Substitutions in a minibinder against a Porphyromonas 3'-5' exonuclease

The target is a 3'-5' exonuclease from Porphyromonas, possibly a single domain of it.

Target sequence: MTDLTREISKDELNELPIEVIPIPVEVIDETTPIDRVGEVCDLLRSSEIVGFDTETKPSFTKGVTHKVALLQLANAERSYIFRLIRLSDEAKAPLRAIIEDKKLIKVGVGIHDDARILRSDYEWTPAGMLEIRRLTVENQMQVGSLSKIYALLYGKRLTKGQRLSDWEKETLTEAQINYAGLDAWAGLRIFDALKDVFRPAMVENVFEPMKKTVPKARSFRKKPHSTRKRISDKQEE

Starting binder sequence: GQRAREELALEELVYYAMEFLANGPQPRIVAIMRGLYRFLKQSPRFDADAFRRALAANGEPEDPEYLD

Predicted complex (target, then binder):
């Protein structure tokens, strides 16, 4: 058992074995029957707590932003990747319903930014949001990034290799699928390790309508997508 | 046009190179990224700040000298 309150250097982190997601990853896209999408959403709702992440294609062109391309939800048995830009509004309806259901807890690192983007891009109002850092603070952890938190708890490194890839590709690569499924699942694993300090009051409906102007460009142009990599920018020090 | 196709091809190279850099330091990939950056920054539409932030996010050194 490692000292959870210690810092971990980049060199030490890079020496750890890379985590490989040990559960199946299922891609839900335009070829998926609509009743299968509903079936998956029912399974996820019954899990009561799921790992949550999103991916957005980064832009290197001024004035250009991209919509969230992937929404990932993971339970203990399977990680699901919903290709939002490939799904019809009818197919997205059951997914929207569980994202807006406060009784299904969505857990992740930097989850408010993901929720904000879903509101901006799709007009969804995510609910039941649990920020993992609420748990790590209660454990006096100095690290705050998903990868460093995971490394201290499980002794493995989450790869960053696909973080800035093109999430709008016609066919996602195996590396993209494993990366995207892994981060959502890893959030759930961290919750499981720290759940002794969990309190229901930590769960937030993070999207009350904002009264003030939001930035014109989504704030994530400066932190594409998985920046939630927030993981990388603010916590990888 | 020719230019639009060239810009699409160059954008794909950026995504591709970012994937390789995330797998660790590779001198030839660093050289390619330097060339891409120098070429792309000549375009008024290129967002050099987004490019630099992406390199930082990939665990670049504190100061990625190959951009300067």
């Amino acid at each position: 058992m490692t000292d959870l309150t210690r810092e971990i250097s980049k060199d030490e982190l890079n020496e750890l074995p890379i985590e490989v997601i040990p559960i199946p990853v299922e891609v839900i896209d335009e070829t998926t029957p609509i009743d299968r999408v509903g079936e998956v959403c029912d399974l996820l709702r019954s899990s009561e707590i799921v790992g949550f992440d999103t991916e957005t294609k980064p832009s290197f062109t001024k004035g250009v932003t991209h919509k969230v391309a992937l929404l990932q939800l993971a339970n203990a048995e399977r990680s699901y990747i919903f290709r939002l830009i490939r799904l019809s509004d009818e197919a997205k309806a059951p997914l929207r319903a569980i994202i807006e259901d406060k009784k299904l807890i969505k857990v992740g690192v930097g989850i408010h930014d993901d929720a904000r983007i879903l509101r901006s891009d799709y007009e969804w109002t995510p609910a039941g949001m649990l920020e993992i850092r609420r748990l790590t603070v209660e454990n006096q952890m100095q690290v705050g990034s998903l990868s460093k938190i995971y490394a201290l708890l499980y002794g493995k490194r989450l790869t960053k290799g696909q973080r800035l890839s093109d999430w709008e590709k016609e066919t996602l690569t195996e590396a993209q699928i494993n990366y995207a499924g892994l981060d959502a699942w890893a959030g759930l694993r961290i919750f499981d390790a720290l759940k002794d300090v969990f309190r229901p009051a930590m769960v937030e409906n993070v999207f009350e309508p904002m009264k003030k102007t939001v930035p014109k460009a989504r704030s994530f142009r400066k932190k594409p997508h998985s920046t939630r990599k927030r993981i990388s920018d603010k916590q990888e020090e | 046009g020719q230019r639009a196709r060239e810009e699409l091809a160059l954008e794909e190279l950026v995504y591709y190179a970012m994937e390789f850099l995330a797998n660790g330091p590779q001198p030839r990939i660093v050289a390619i990224m330097r060339g891409l950056y120098r070429f792309l920054k000549q375009s008024p539409r290129f967002d050099a700040d987004a490019f630099r932030r992406a390199l930082a996010a990939n665990g670049e050194p504190e100061d990625p000298e190959y951009l300067d």

All structures and binding effects here are model predictions, and experiments might show something different.

Step 1. Computed for p.Lys41Glu with p.Phe51Met: much weaker binding than the starting design. Binder Lys41, in helix 2, has no stable contact with the target, while Phe51, in helix 3, rests against target Phe60. The variant cannot be placed reliably, so its contacts are unknown. Giving up an aromatic partner for that ring could matter, but the accompanying charge reversal prevents a clear attribution. The starting design remains the incumbent.

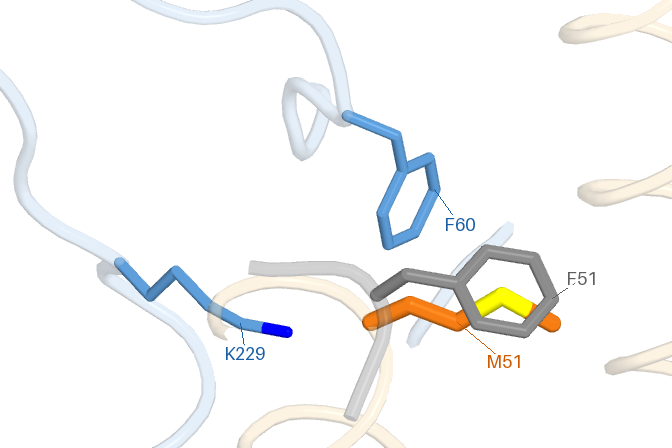
The binder's p.Phe51Met substitution with target Phe60 and Lys229, showing the old side chain in gray, the new one in orange and target residues in blue. In every panel, a dashed line is a polar contact in that particular model; the description keeps to bonds found in a majority of the models.

Step 2. With the incumbent as the baseline, p.Glu19His with p.Asp47Lys is predicted to lower affinity sharply. Binder Glu19, in helix 1, only grazes target Gly161 and Gln162. Binder Asp47, in a loop, forms a main-chain hydrogen bond with target Phe60 and lies against Phe60, Thr61 and Lys62. No dependable binding mode emerges for the variant. A lysine beside target Lys62 may be repelled where aspartate is welcome. Neither substitution is kept.

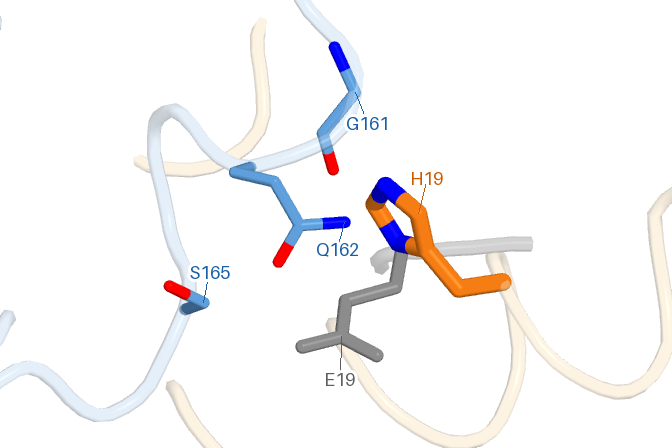
The p.Glu19His substitution, overlaid on the incumbent's pose, with target Gly161, Gln162 and Ser165.

Step 3. If you make p.Glu19Lys, p.Phe46Trp and p.Phe51Tyr in this binder, predicted binding drops steeply. Position 19 is again at the margin, but binder Phe46, in the loop, and Phe51 both touch target Phe60. Tryptophan adds bulk and tyrosine a hydroxyl, either of which could disturb a snug nonpolar site. The variant's placement is too uncertain to check this, and the incumbent stands.

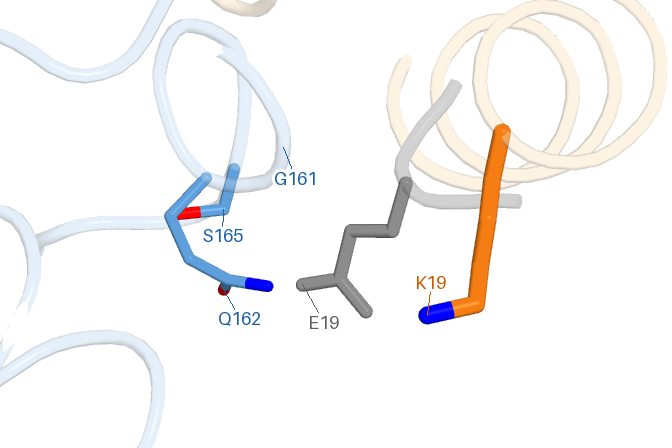
The p.Glu19Lys substitution, overlaid on the incumbent's pose, with target Gly161, Gln162 and Ser165.

Step 4. Computed for p.Glu12Asp, p.Arg45Ile and p.Phe46Leu: weaker binding. Binder position 12, in helix 1, makes no lasting contact with either side chain. In the loop, Ile45 keeps Arg45's main-chain hydrogen bond with target Lys62, whereas Leu46 only brushes target Phe60, Thr61 and Lys62. Binder Glu11 and Ser43 gain hydrogen bonds to target Thr61 and Lys62 respectively, and binder Ala50 meets Phe60. These gains may not make up for the lost ring at 46. The set is dropped.

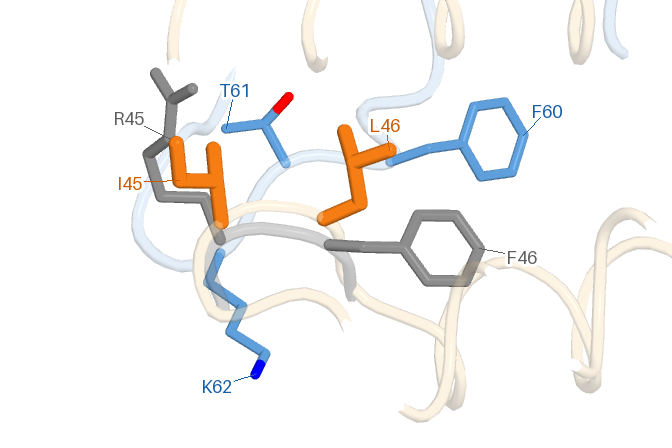
The p.Arg45Ile and p.Phe46Leu substitutions with target Phe60, Thr61 and Lys62.

Step 5. Against the incumbent, p.Val14Gly, p.Asp47Asn and p.Asn58Met together lower predicted affinity. All three replace interface residues: binder Val14, in helix 1, touches target Phe60, Asp47 lies along the same target loop, and Asn58, in helix 3, hydrogen-bonds to target Arg163. Glycine removes a nonpolar side chain and tends to loosen helices, asparagine removes a charge, and methionine lacks the polar amide. With no trustworthy structure for the variant, any of these could be responsible. None is kept.

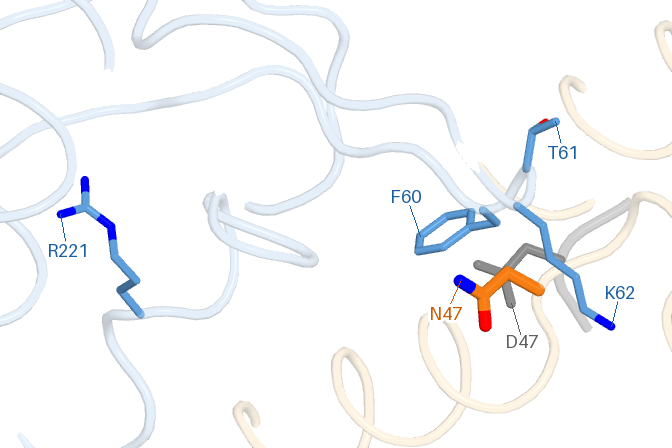
The p.Asp47Asn substitution with target Phe60, Thr61, Lys62 and Arg221.

Step 6. If you make p.Pro44Tyr and p.Asp47Ala, modelled binding goes down a long way. Binder Pro44 has only a glancing contact with target Lys62, but its rigidity may help shape the loop that carries Asp47. Alanine can still form a main-chain hydrogen bond, though it loses aspartate's charge and reach. The variant has no reliable placement, and the incumbent is unchanged.

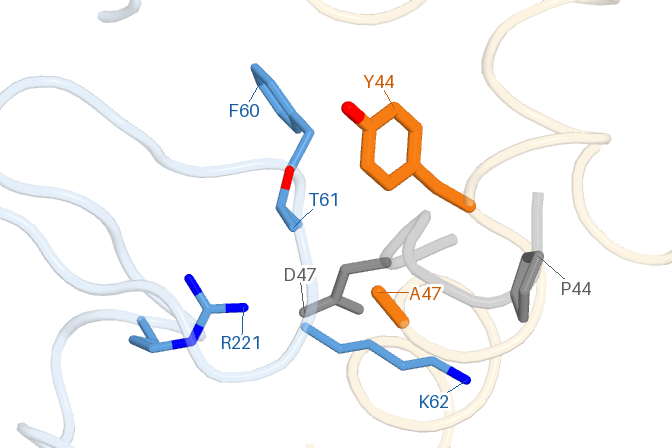
The p.Asp47Ala and p.Pro44Tyr substitutions, overlaid on the incumbent's pose, with target Phe60, Thr61, Lys62 and Arg221.

Step 7. Computed for p.Glu12Leu, p.Arg45Glu and p.Phe51Met: much tighter binding. Binder Leu12 makes no stable target contact, Glu45 preserves the main-chain bond with target Lys62, and Met51 takes over the contact with target Phe60. The binder also repositions. Its Leu10 reaches Phe60 and its Met18 gains target Gln162 and Ser165, while its Tyr15 lets go of target Lys57 and Pro58.

An acid near Lys62 plausibly suits the local charge better than arginine, although no salt bridge appears there. Since p.Phe51Met also features in step 1, its effect seems to depend on its company. All three substitutions carry forward in the new incumbent.

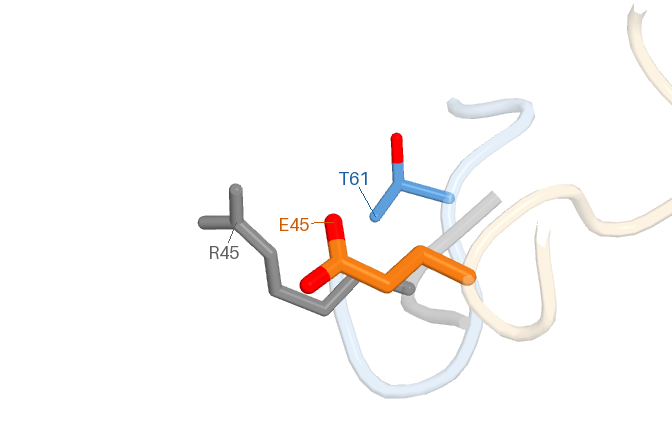
The p.Arg45Glu substitution with target Thr61.

Step 8. With the new incumbent as the baseline, p.Phe46Trp, p.Arg53Asn and p.Leu55Met greatly lower expected affinity. Binder Phe46 leans on target Phe60. In helix 3, Arg53 has no persistent contact and Leu55 just skims target Arg163 and Leu164. As in step 3, a variant bearing Trp46 finds no convincing binding mode, suggesting that the larger ring fits poorly, though it is never tested alone. The set is discarded.

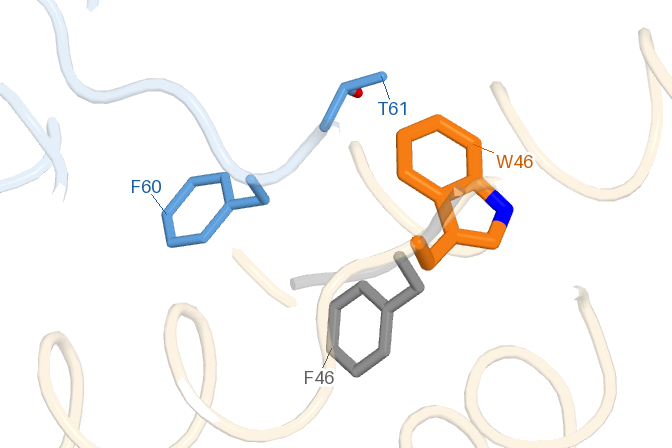
The p.Phe46Trp substitution with target Phe60 and Thr61.

Step 9. If you make p.Ala22Leu and p.Phe46Leu, predicted binding falls heavily. In helix 1, Leu22 retains Ala22's backbone hydrogen bond to target Arg157 and adds contact with Gly161. Leu46 again only skirts the target's Phe60 loop. The binder shifts, gaining links from its Ser43, Met51 and Glu60 to target Lys62, Leu164 and Ser147 respectively. However, binder Asp47 loses target Thr61 and Ala54 loses target Phe60, so a looser grip on that loop may outweigh the additions. The incumbent stays.

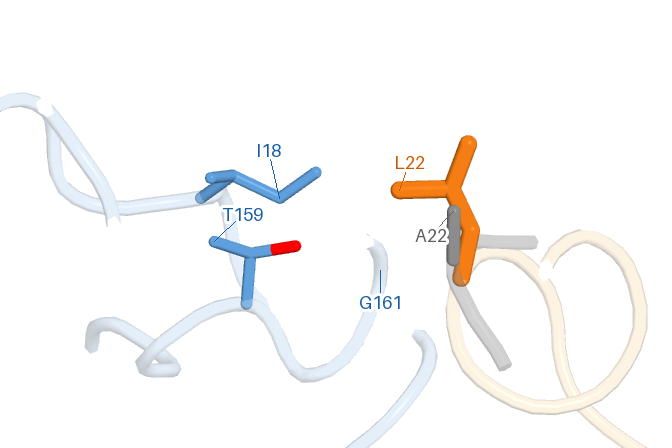
The p.Ala22Leu substitution with target Ile18, Thr159 and Gly161.

Step 10. Computed for p.Met18Thr, p.Leu21Trp and p.Arg53Val: far weaker binding. In helix 1, Met18 covers target Gln162, Leu164 and Ser165, but the shorter Thr18 reaches only Gly161. Binder Leu21 fits against target Lys160, Arg163 and Leu164, whereas Trp21 keeps only Lys160. Val53 faintly touches target Ile231.

The binder moves and picks up contacts with target Lys10, Lys160 and Ile231, but its Val14 and Ala50 come away from target Phe60. Losing nonpolar cover at both Leu164 and Phe60 is the likely cost. Nothing carries forward.

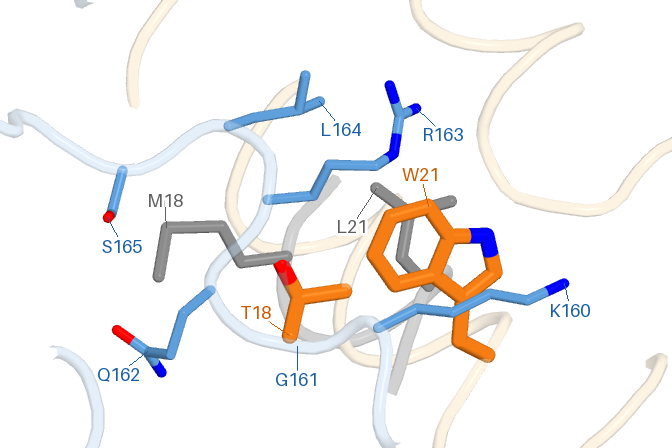
The p.Leu21Trp and p.Met18Thr substitutions with the target stretch from Lys160 to Ser165.

Step 11. Relative to the incumbent, p.Asp47Thr, p.Ala50Leu and p.Ala56Gly cut predicted affinity severely. Binder Asp47 and Ala50 both adjoin target Phe60, and Ala56 makes a backbone hydrogen bond to target Arg163. Leucine may crowd a space sized for alanine, glycine may weaken helix 3, and threonine drops the loop's charge at 47. The variant's position is unresolved, so these remain conjectures, and the set is dropped.

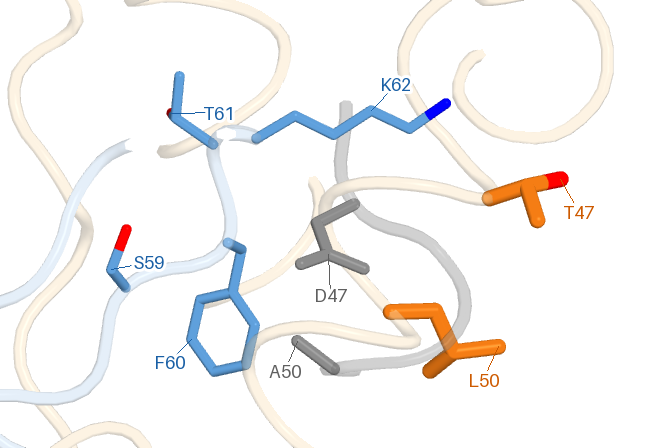
The p.Asp47Thr and p.Ala50Leu substitutions, overlaid on the incumbent's pose, with target Ser59, Phe60, Thr61 and Lys62.

Step 12. If you make p.Lys41Glu and p.Pro64Ala, modelled binding goes up. Neither position, in helices 2 and 4 respectively, holds a stable target contact before or after, so the effect appears indirect. As the binder resettles, its Glu60 gains a salt bridge with target Lys160 and contact with Lys10. Binder Asn58 gains a backbone hydrogen bond to target Arg163, which Leu21 no longer touches.

A more negative binder may suit this lysine-rich surface, and alanine may let helix 4 sit differently. Both substitutions enter the incumbent. It now contains the pair from step 1, which shows how much the surrounding sequence can matter.

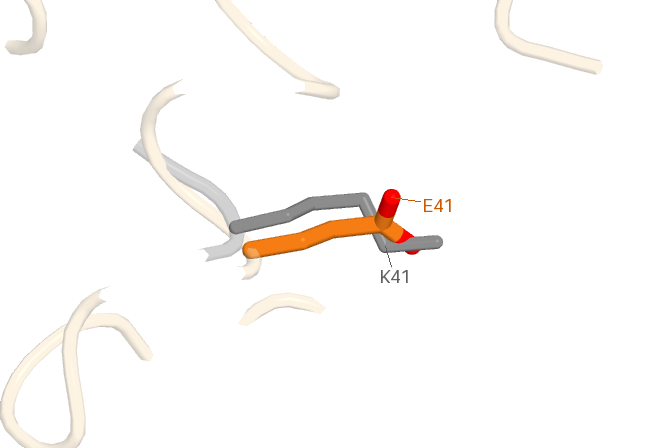
The p.Lys41Glu substitution, with no target residue near enough to be drawn.

Step 13. Computed for p.Asp47Tyr with p.Ala54Tyr: markedly weaker binding. Binder Asp47 and helix 3's Ala54 are both compact residues directly against target Phe60. Tyrosines there could obstruct the space that the target's ring occupies, but the variant yields no credible complex in which to see a clash. The incumbent is retained.

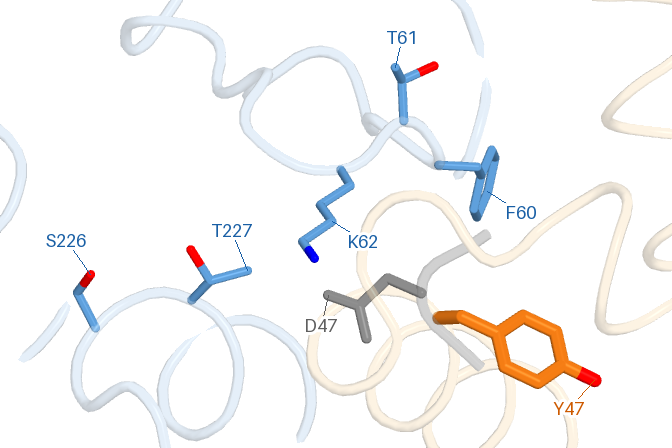
The p.Asp47Tyr substitution with target Phe60, Thr61, Lys62, Ser226 and Thr227.

Step 14. Taking the incumbent as the baseline, p.Pro44Glu, p.Glu45Val and p.Met51Trp lower expected affinity. Binder Glu44, like proline, hardly reaches target Lys62, and Val45 keeps the main-chain bond to it. Trp51 holds target Phe60 and extends to Leu164. In the shifted complex, binder Leu21, Leu55 and Ala57 engage target Arg163 as Asn58 releases it, and binder Glu60 leaves target Lys10. The larger ring may displace helix 3, or the loop may miss its proline; the contacts do not settle it. None is adopted.

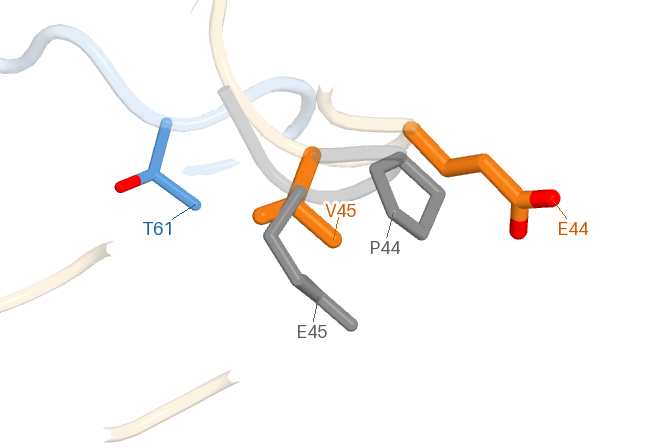
The p.Glu45Val and p.Pro44Glu substitutions with target Thr61.

Step 15. If you make p.Gly24Thr and p.Glu60Gln, both in binder loops, predicted binding goes down. Thr24 turns a marginal contact with target Asn14 into a hydrogen bond. Binder Gln60 still touches target Lys10, but glutamate's salt bridges with Lys148 and Lys160 give way to a neutral hydrogen bond with Lys148, and the binder shifts. The missing charge is the most direct explanation, although the loop may also need glycine's flexibility at 24. The incumbent holds.

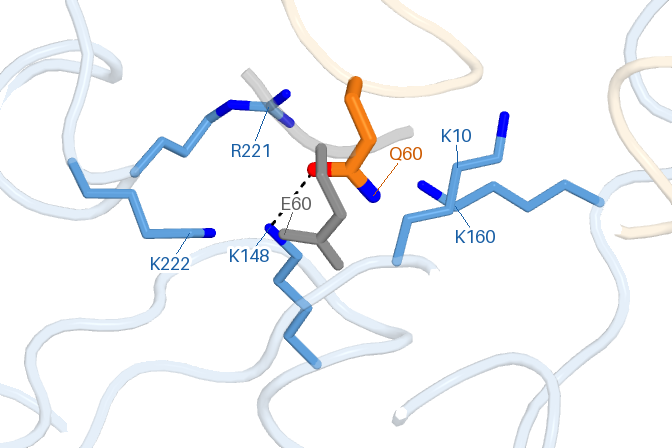
The p.Glu60Gln substitution with target Lys10, Lys148, Lys160, Arg221 and Lys222.

Step 16. Computed for p.Leu10Phe, p.Asp47Thr and p.Ala54Ser: a large loss of binding. Binder Phe10, in helix 1, and Ser54 both maintain contact with target Phe60. Thr47 keeps the main-chain bond and adds a hydrogen bond to Phe60's backbone, but loses target Thr61. The binder moves, and its Glu60 parts from target Lys10. These modest changes do not explain the size of the drop, though the lost charge and a hydroxyl beside the ring could contribute. The set is discarded.

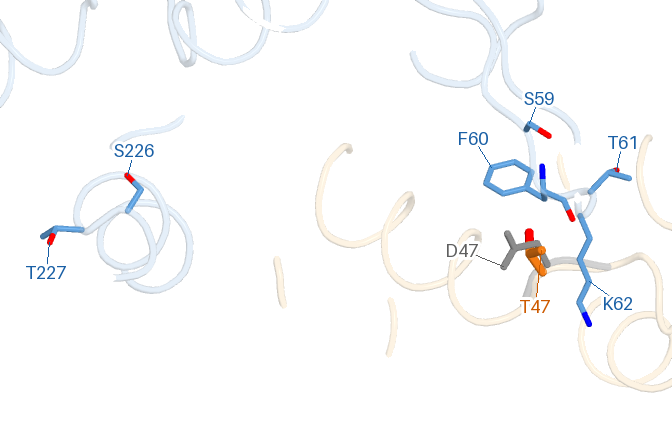
The p.Asp47Thr substitution with target Ser59, Phe60, Thr61, Lys62, Ser226 and Thr227.

Step 17. With the incumbent as the baseline, p.Met18Phe, p.Phe46Leu and p.Asp63Gln lower modelled affinity greatly. Binder Met18 lies against target Leu164 and Ser165, Phe46 now only brushes target Phe60 and Lys62, and Asp63, in helix 4, forms a salt bridge with target Lys10. The variant cannot be positioned with confidence. A rigid ring may fit less well than flexible methionine, and glutamine cannot form the salt bridge. None is kept.

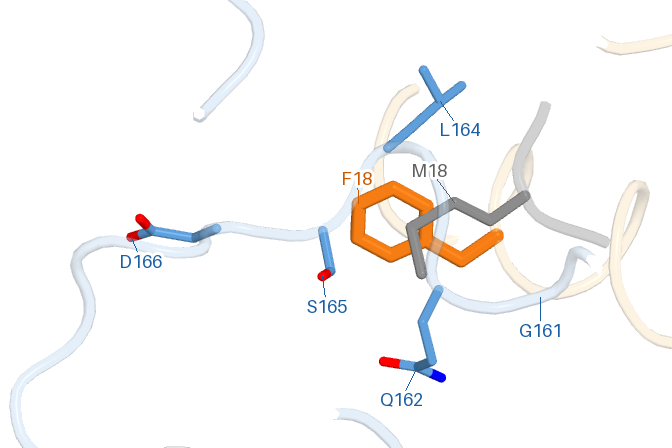
The p.Met18Phe substitution with target Gly161, Gln162, Leu164, Ser165 and Asp166.

The best design overall is the incumbent from step 12, carrying p.Glu12Leu, p.Lys41Glu, p.Arg45Glu, p.Phe51Met and p.Pro64Ala. It is predicted to bind far better than the start, with a confidently modelled interface.

Final binder sequence: GQRAREELALELLVYYAMEFLANGPQPRIVAIMRGLYRFLEQSPEFDADAMRRALAANGEPEDAEYLD

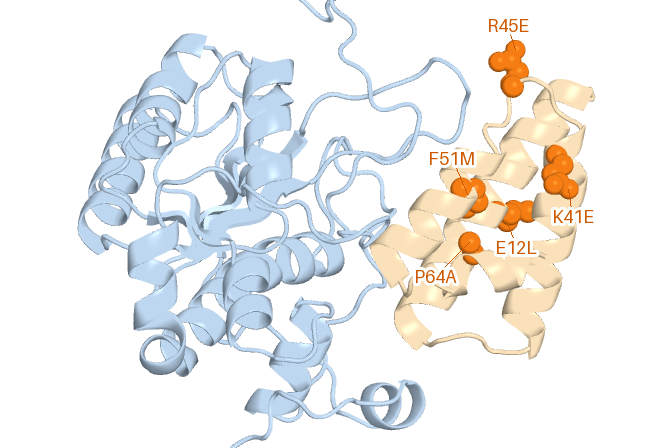
The final complex, with the target in pale blue, the binder in pale orange and side chains that differ from the start as orange spheres.

The predictions favor a nonpolar cradle for target Phe60, built from binder Leu10, Val14 and Met51, with small alanines at 50 and 54. Next to it, the main chain of binder positions 45 and 47 pairs with target Lys62 and Phe60. That bond at 45 survives with arginine, isoleucine, glutamate or valine, and the best design has glutamate. Asp47 and Phe46 are worth keeping, since every variant replacing either is predicted to bind less well. Phe46 ends with little target contact and may mainly support the binder's own loop.

Around target Leu164, the models favor aliphatic Met18 and Leu21, flanked by backbone hydrogen bonds from binder Ala22 to target Arg157 and from Asn58 to Arg163. The target's lysines call for acids: binder Glu60 pairs with Lys148 and Lys160, and binder Glu62 and Asp63 with Lys10.

The predictions argue against adding bulky rings around target Phe60 or Leu164, putting glycine into the contacting helices, and neutralizing interface acids. Every step combines substitutions, so these preferences are inferred from patterns, and none is established for a single residue.